The target is Immunity protein 50 of polymorphic toxin system, from Nocardiopsaceae.

Target sequence: MPGLQALRGAVLDGVWLDAPGHRVIVTLRADRESDQVSHTLVLEGVTDFSFFDDVPEPWAEAQVADIATEHEPGTMRLDVSFETAAAGLAITCAKGVLHRNSRRA

Starting minibinder sequence: LPRRRRSLRGRLAGDGSSVEIEARRGRERIVIVLDDATVDERIARRAEDALNALLGGSARFTIPPIPREQ

A model of the two together, with the target as the first chain:
Amino acid sequence: MPGLQALRGAVLDGVWLDAPGHRVIVTLRADRESDQVSHTLVLEGVTDFSFFDDVPEPWAEAQVADIATEHEPGTMRLDVSFETAAAGLAITCAKGVLHRNSRRA
Amino acid sequence: LPRRRRSLRGRLAGDGSSVEIEARRGRERIVIVLDDATVDERIARRAEDALNALLGGSARFTIPPIPREQ
């Protein structure tokens, strides 16, 4: 997916689990100076998803350290790792689209 | 004592008729089963509240309700 590197440093904001629609929507936020930037990742044809976090305390903030995709015919795997808490997000889907929105603070 | 791990896993049935979502934190566990006939706004809201309470953190996990058919 083009533009995935823009997600490095963004903080996971939310995950929409539209299971009957086989869709997962991930929102992430980042501040760049005085601007608020949000990203919406829409994943379609989802067959499997997992989120994990190996910390003893409530999850405070999940900042993206790396994000990668692996492609096969008709299938994509998205893997997100986070800076803290050894946390990860993995999603198997048919395709995805990344949207970016900016709003001045 | 074992570390408190948190995880959320979901698998979709091949025909799309149902989805099982399992969330864990340490020894605490919830399993949410969703299908086309059973997820309305009230059920979806209770499920997401339980999920977010178990997982915690600043990010929110949302389970949208199945739209009513007209």

Every structure and binding outcome here comes from computed models of the complex, and none is measured.

## Step 1: Ala59 to Pro

How would binding shift if the binder took on Ala59 to Pro?

Result: It would probably strengthen a great deal. In this binder loop, alanine touches only the target's Leu12, while proline also reaches Phe51 and Trp59. Its ring plausibly fills out this hydrophobic patch and stiffens the loop. A few contacts elsewhere drop away, and binder Arg11 gains a salt bridge to target Asp48. This becomes the best design so far.

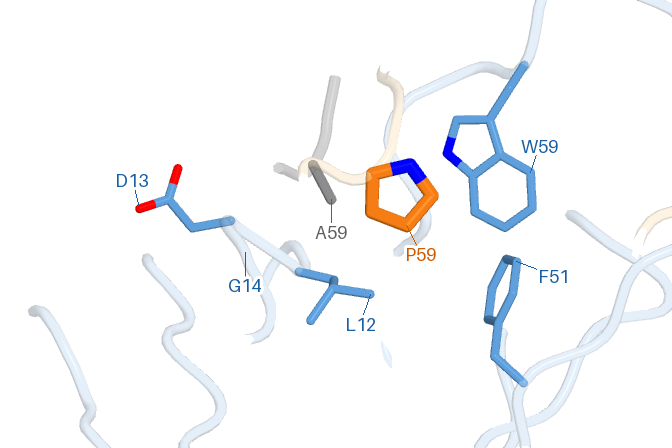
Ala59 to Pro, with the old side chain in gray, the new one in orange, and target residues, including Leu12, Phe51 and Trp59, in blue. These views use one predicted model apiece and draw its polar contacts as dashes; a bond that most other predictions lack is treated as absent in the text.

## Step 2: Leu12 to Phe

Is the effect of the binder mutation Leu12 to Phe positive, negative or null?

Result: Null, as far as predicted affinity goes. On the binder's first strand, leucine rests against target His22 and Thr47. Phenylalanine keeps both and adds Ala19 and Val46, but binder Val39 loses touch with target Pro20, which may offset the gain. The mutation is not kept.

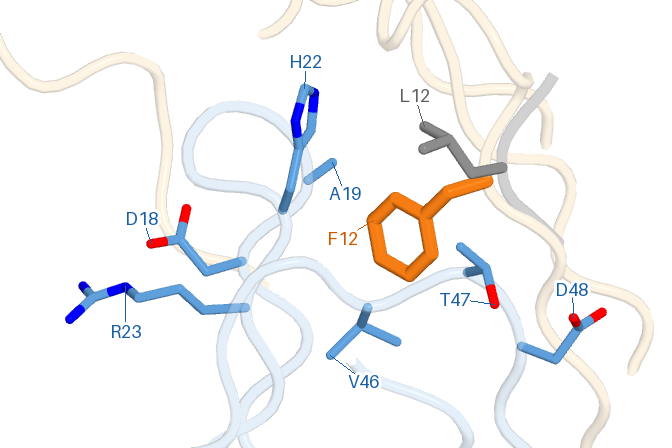
Leu12 to Phe near target Ala19, His22, Val46 and Thr47.

## Step 3: Gly10 to Ala

Does Gly10 to Ala gain or lose affinity compared with the best design so far?

Result: Neither; predicted affinity is about the same. Either residue joins the first strand to target Phe49 through a backbone hydrogen bond. Binder Ser7 and Leu8 pick up contacts with target Phe52 and Leu17, respectively, without a clear benefit, so glycine stays.

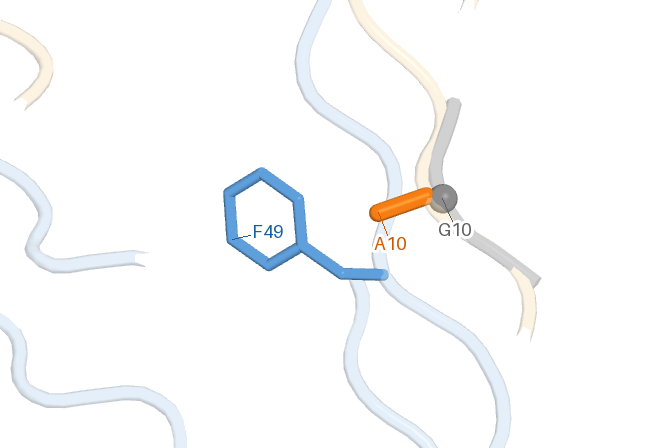
Gly10 to Ala beside target Phe49.

## Step 4: Gly16 to Ser

What's the likely effect of Gly16 to Ser?

Result: A large predicted loss in binding. The backbone of this loop glycine hydrogen-bonds to target His22, whereas serine finds no lasting contact. The binder also loses packing from Leu8 to target Phe51 and from Val39 to target Pro20. The loop may need a backbone shape that only glycine adopts easily.

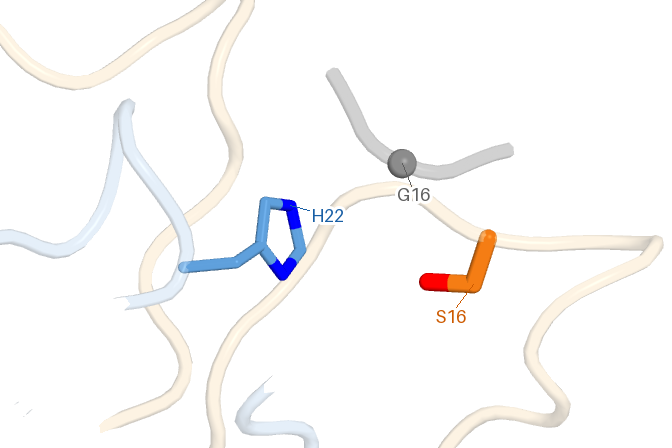
Gly16 to Ser beside target His22.

## Step 5: Arg4 to Asn

What's the verdict on Arg4 to Asn?

Result: Neutral, with predicted binding essentially unchanged. In the binder's opening loop, arginine only grazes target Asp54 and Val55. Asparagine makes a backbone hydrogen bond with that valine, while binder Val39 slips off target Pro20. The arginine side chain seems to contribute little, but there is no reason to replace it.

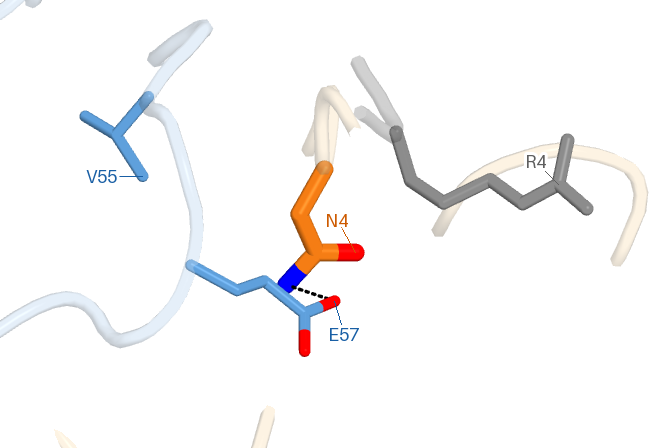
Arg4 to Asn near target Val55 and Glu57.

## Step 6: Arg6 to Pro

Should you prioritize Arg6 to Pro when choosing which binders to make?

Result: No; predicted binding falls sharply. This first-strand arginine lies against target Phe51 and Asp53 and forms a salt bridge with the latter. Proline keeps packing and backbone hydrogen bonding with Asp53, but loses the salt bridge and the Phe51 contact. Binder Leu8 also stops packing against that ring. Both the missing charge and proline's poor fit in strands probably matter.

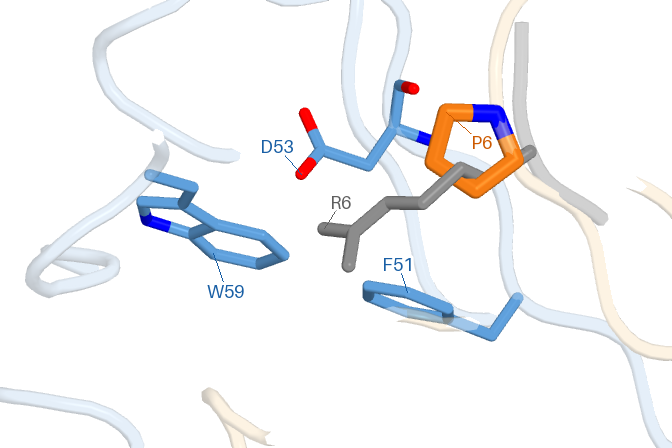
Arg6 to Pro near target Phe51, Asp53 and Trp59.

## Step 7: Arg9 to Tyr

How would binding shift with Arg9 to Tyr?

Result: It is predicted to stay about where it is. Arginine, on the first strand, only brushes target Phe49 and Ser50. Tyrosine leans on target Asp48 and hydrogen-bonds to it, but binder Arg11 loses its salbridge to that residue, and binder Val39 leaves target Pro20. It looks like an even trade, and arginine stays.

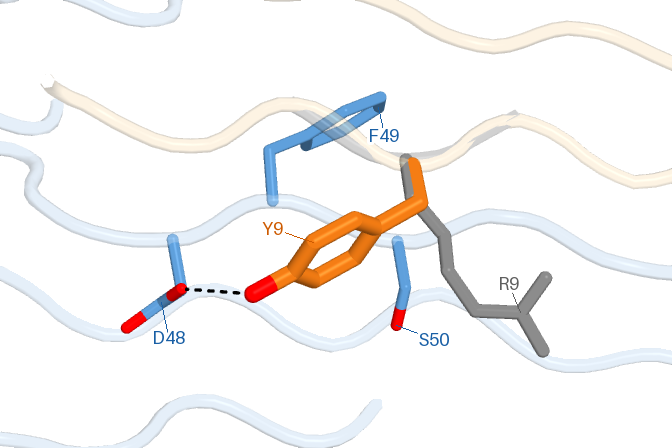
Arg9 to Tyr near target Asp48, Phe49 and Ser50.

## Step 8: Leu12 to Phe and Val39 to Leu

Is the joint effect of the binder mutations Leu12 to Phe and Val39 to Leu positive, negative or null?

Result: Positive, with higher predicted affinity. Phenylalanine again adds target Ala19 and Val46 to its contacts, and Leu39, in a binder loop, sits against target Pro20. That loop contact disappears with Phe12 alone, so the longer leucine may let the binder hold both spots at once. Leu39 is not tested alone, leaving open whether it needs Phe12. Both mutations are carried forward.

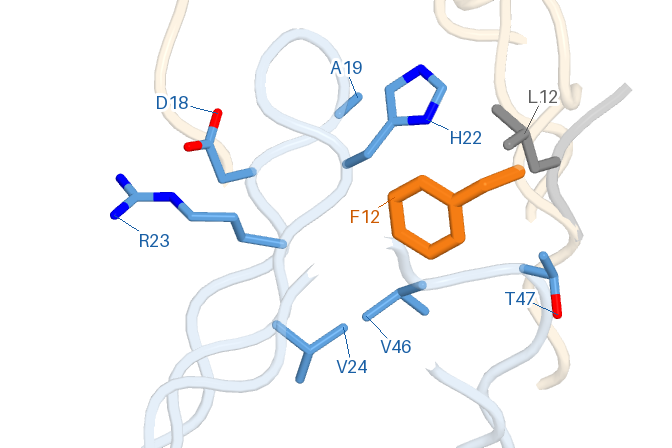
Leu12 to Phe among target Ala19, His22, Val24, Val46 and Thr47.

## Step 9: Arg5 to Lys

Does the Arg5 to Lys variant gain or lose affinity?

Result: Neither; modelled affinity is conserved. Both residues reach from the opening loop to lie against target Asp54. One long, positively charged side chain apparently serves as well as the other beside this acidic residue. Arginine is retained.

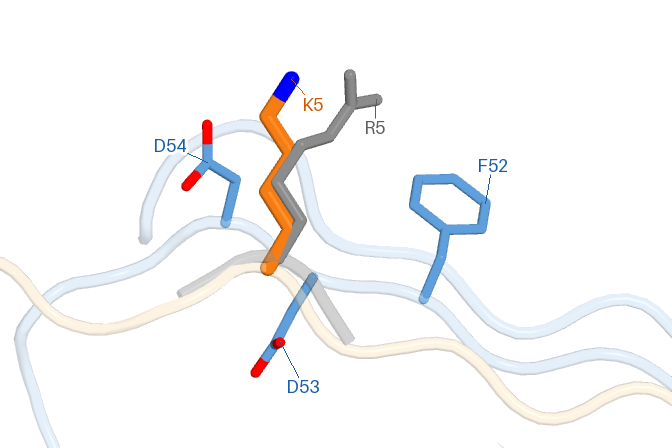
Arg5 to Lys near target Phe52, Asp53 and Asp54.

## Step 10: Pro59 to Ala and Thr62 to Pro

What's the likely effect of combining Pro59 to Ala with Thr62 to Pro?

Result: A large loss in predicted binding, and the binder shifts on the target. Ala59 gives up the patch of target Leu12, Phe51 and Trp59. On the binder's fourth strand, Thr62 makes backbone hydrogen bonds with target Val15 and Leu17 and touches Trp16, while Pro62 merely skims Leu17 and Asp18. Proline has no backbone NH to donate, so it plausibly breaks the strand pairing, although this step cannot separate the two mutations.

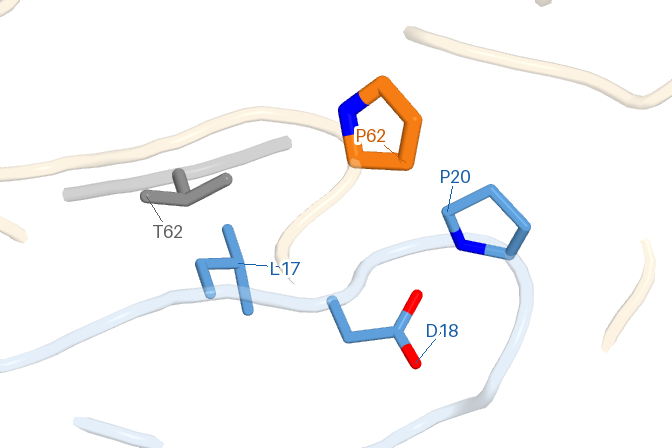
Thr62 to Pro near target Leu17, Asp18 and Pro20, with the old binder overlaid on the new pose.

## Step 11: Phe61 to Asn

What's the verdict on Phe61 to Asn?

Result: Strongly unfavorable, with much weaker predicted binding. This fourth-strand phenylalanine nestles against target Val15, Leu17 and Phe51. The small, polar asparagine holds no stable contact. The binder moves, picking up a few contacts elsewhere while its Val19 and Leu34 leave target Ala19. The ring appears to be a hydrophobic anchor for the whole arrangement.

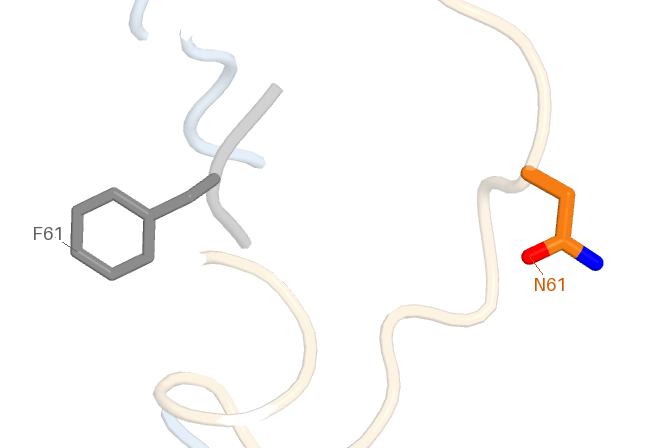
Phe61 to Asn, with the old binder overlaid on the new pose and no target residue close enough to draw.

## Step 12: Arg9 to Met

Does Arg9 to Met deserve priority?

Result: No particular reason; expected binding is unchanged. Methionine, like arginine, makes only glancing contact with target Phe49 and Ser50. Together with the tyrosine result, this suggests a tolerant position. The best design so far stands.

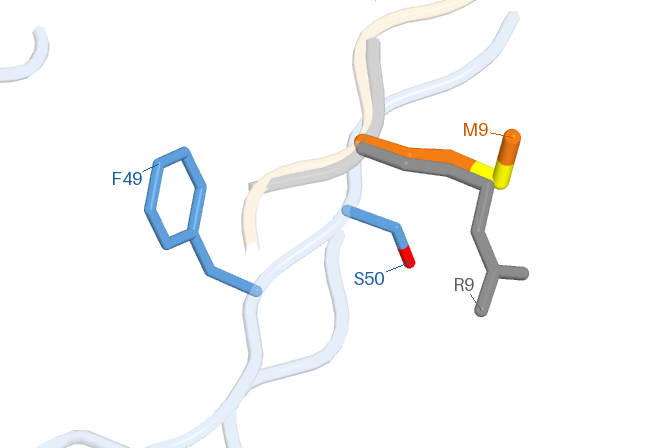
Arg9 to Met near target Phe49 and Ser50.

## Step 13: Gly10 to Ala

How would binding shift with Gly10 to Ala, now that the binder carries Phe12 and Leu39?

Result: It is predicted to strengthen, and Ala10 is carried forward. The backbone hydrogen bond to target Phe49 remains, and binder Ser7 and Leu8 again reach target Phe52 and Leu17. Binder Arg5 gains a salt bridge to target Asp54, while binder Arg11 loses its bridge to target Asp48 and binder Phe12 leaves target Ala19.

Alanine may steady the strand better than flexible glycine. Since the same mutation is neutral in step 3, any such benefit seems to depend on the surrounding sequence, and the contacts do not fully explain why.

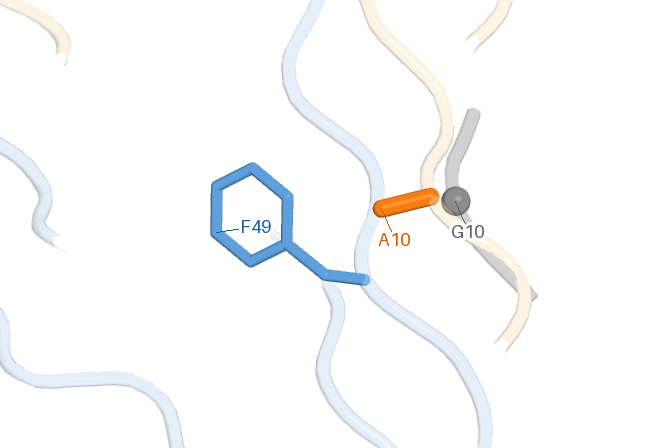
Gly10 to Ala beside target Phe49.

## Step 14: Val19 to Glu

Is the effect of Val19 to Glu positive, negative or null?

Result: Negative; predicted affinity drops. Either residue touches target Ala19 from the binder's second strand. With glutamate, however, binder Leu34 loses that alanine, binder Gly16 loses its hydrogen bond to target His22, and binder Arg9 loses a salt bridge to target Asp48. New contacts elsewhere do not compensate. A charge is probably unwelcome in this nonpolar cluster.

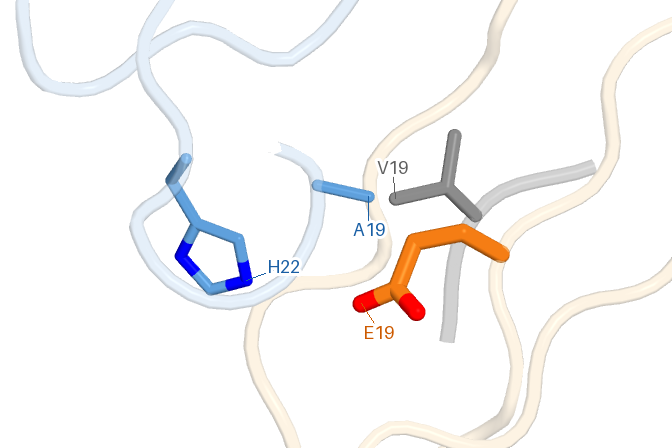
Val19 to Glu near target Ala19 and His22.

## Step 15: Pro59 to Ala

Does Pro59 to Ala, on its own, gain or lose affinity?

Result: It loses predicted affinity. Alanine retains target Leu12 but no longer reaches Phe51 or Trp59, mirroring step 1. The loss is milder than in step 10, which suggests that Thr62 to Pro does harm of its own there, although the two backgrounds differ at binder position 10.

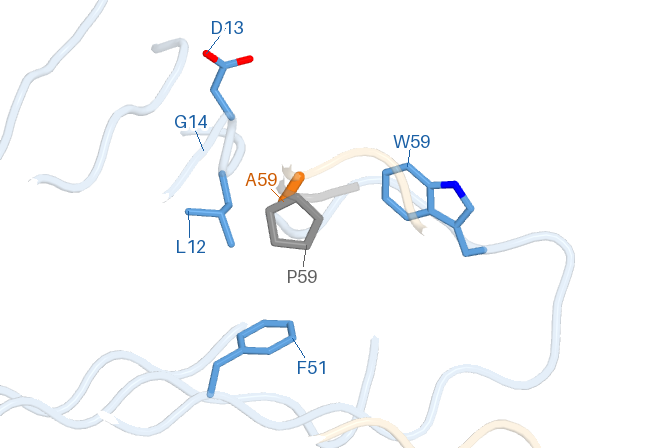
Pro59 to Ala near target Leu12, Phe51 and Trp59.

## Step 16: Ala10 to Tyr and Pro59 to Trp

What's the likely effect of Ala10 to Tyr together with Pro59 to Trp?

Result: A large predicted loss in binding. The binder can no longer be placed reliably on the target, so its new contacts are unknown. Ala10 normally pairs with the backbone of target Phe49, and Pro59 fits against target Leu12, Phe51 and Trp59. A bulky aromatic could crowd either site, but neither mutation can be singled out.

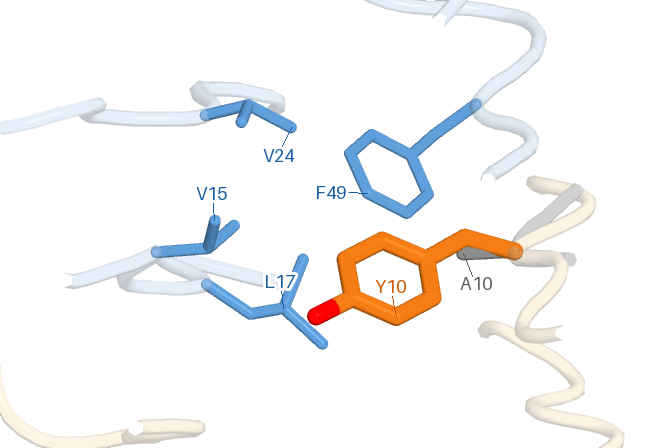
Ala10 to Tyr with target Val15, Leu17, Val24 and Phe49.

## Step 17: Arg11 to Tyr and Val19 to Pro

What's the verdict on Arg11 to Tyr plus Val19 to Pro?

Result: Unfavorable, with weaker modelled binding. Tyrosine, like arginine, only grazes target Thr47 and Asp48 from the first strand, and proline still touches target Ala19. Binder Phe12 gains some packing, but binder Gly16 and Asp36 both lose hydrogen bonds to target His22. Proline may distort the second strand and nearby loops, though a role for tyrosine cannot be excluded.

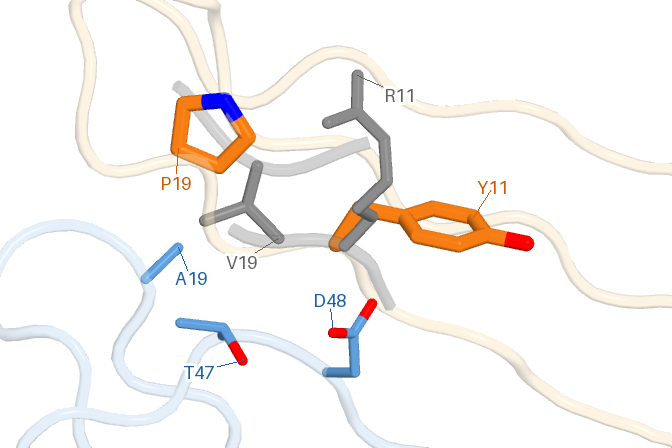
Arg11 to Tyr and Val19 to Pro near target Ala19, Thr47 and Asp48.

## Step 18: Thr62 to His

Should Thr62 to His move up the list of binders to make?

Result: Not especially; predicted binding is about the same. Histidine preserves the backbone hydrogen bonds with target Val15 and Leu17 and the contact with Trp16, though binder Ile66 leaves target Pro20. The backbone seems to matter more here than the exact side chain. Threonine stays.

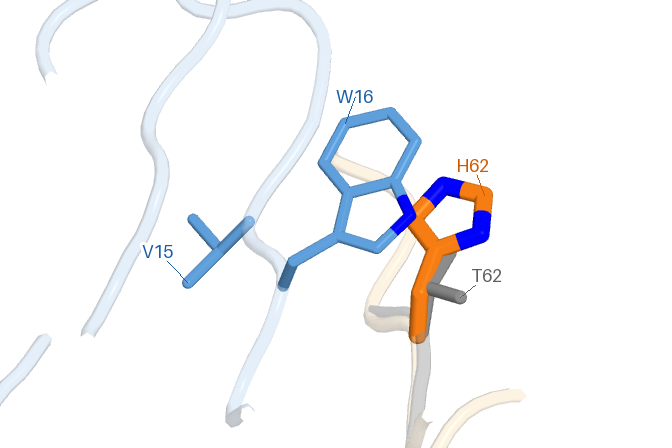
Thr62 to His beside target Val15 and Trp16.

## What this target wants from a binder

The best design overall comes from step 13 and is predicted to bind far better than the start. It carries Gly10 to Ala, Leu12 to Phe, Val39 to Leu and Ala59 to Pro.

Final sequence: LPRRRRSLRARFAGDGSSVEIEARRGRERIVIVLDDATLDERIARRAEDALNALLGGSPRFTIPPIPREQ

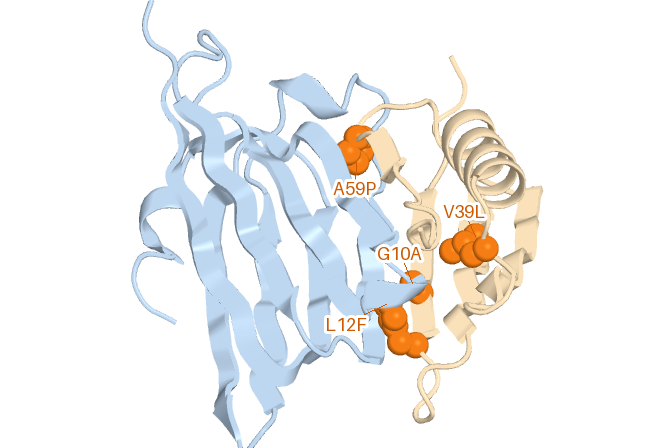
The final complex, with the target in pale blue, the binder in pale orange, and the side chains that differ from the start as orange spheres.

The predictions favor a binder that pairs backbone to backbone with two target strands. The binder's first strand runs along target Thr47, Phe49, Phe51 and Asp53, and its fourth along target Asp13, Val15 and Leu17.

On that frame, they favor well-fitted nonpolar side chains. Binder Phe61 covers target Val15, Phe49 and Phe51, binder Pro59 meets target Leu12, Phe51 and Trp59, and binder Val19 sits on target Ala19. The binder's Phe12 and Leu39 help as a pair around target His22 and Pro20, and in their company a small alanine is preferred at position 10. Among polar contacts, the models favor binder Arg6 opposite target Asp53 and binder Gly16 beside target His22.

Binder positions 4, 5 and 9 tolerate the replacements tried, and position 62 accepts histidine. The predictions disfavor a small polar residue at 61, a negative charge at 19, serine at 16, proline at 6 and a return to alanine at 59. Strand prolines at 19 and 62 and bulky aromatics at 10 and 59 also look best avoided, though that evidence comes only from paired mutations.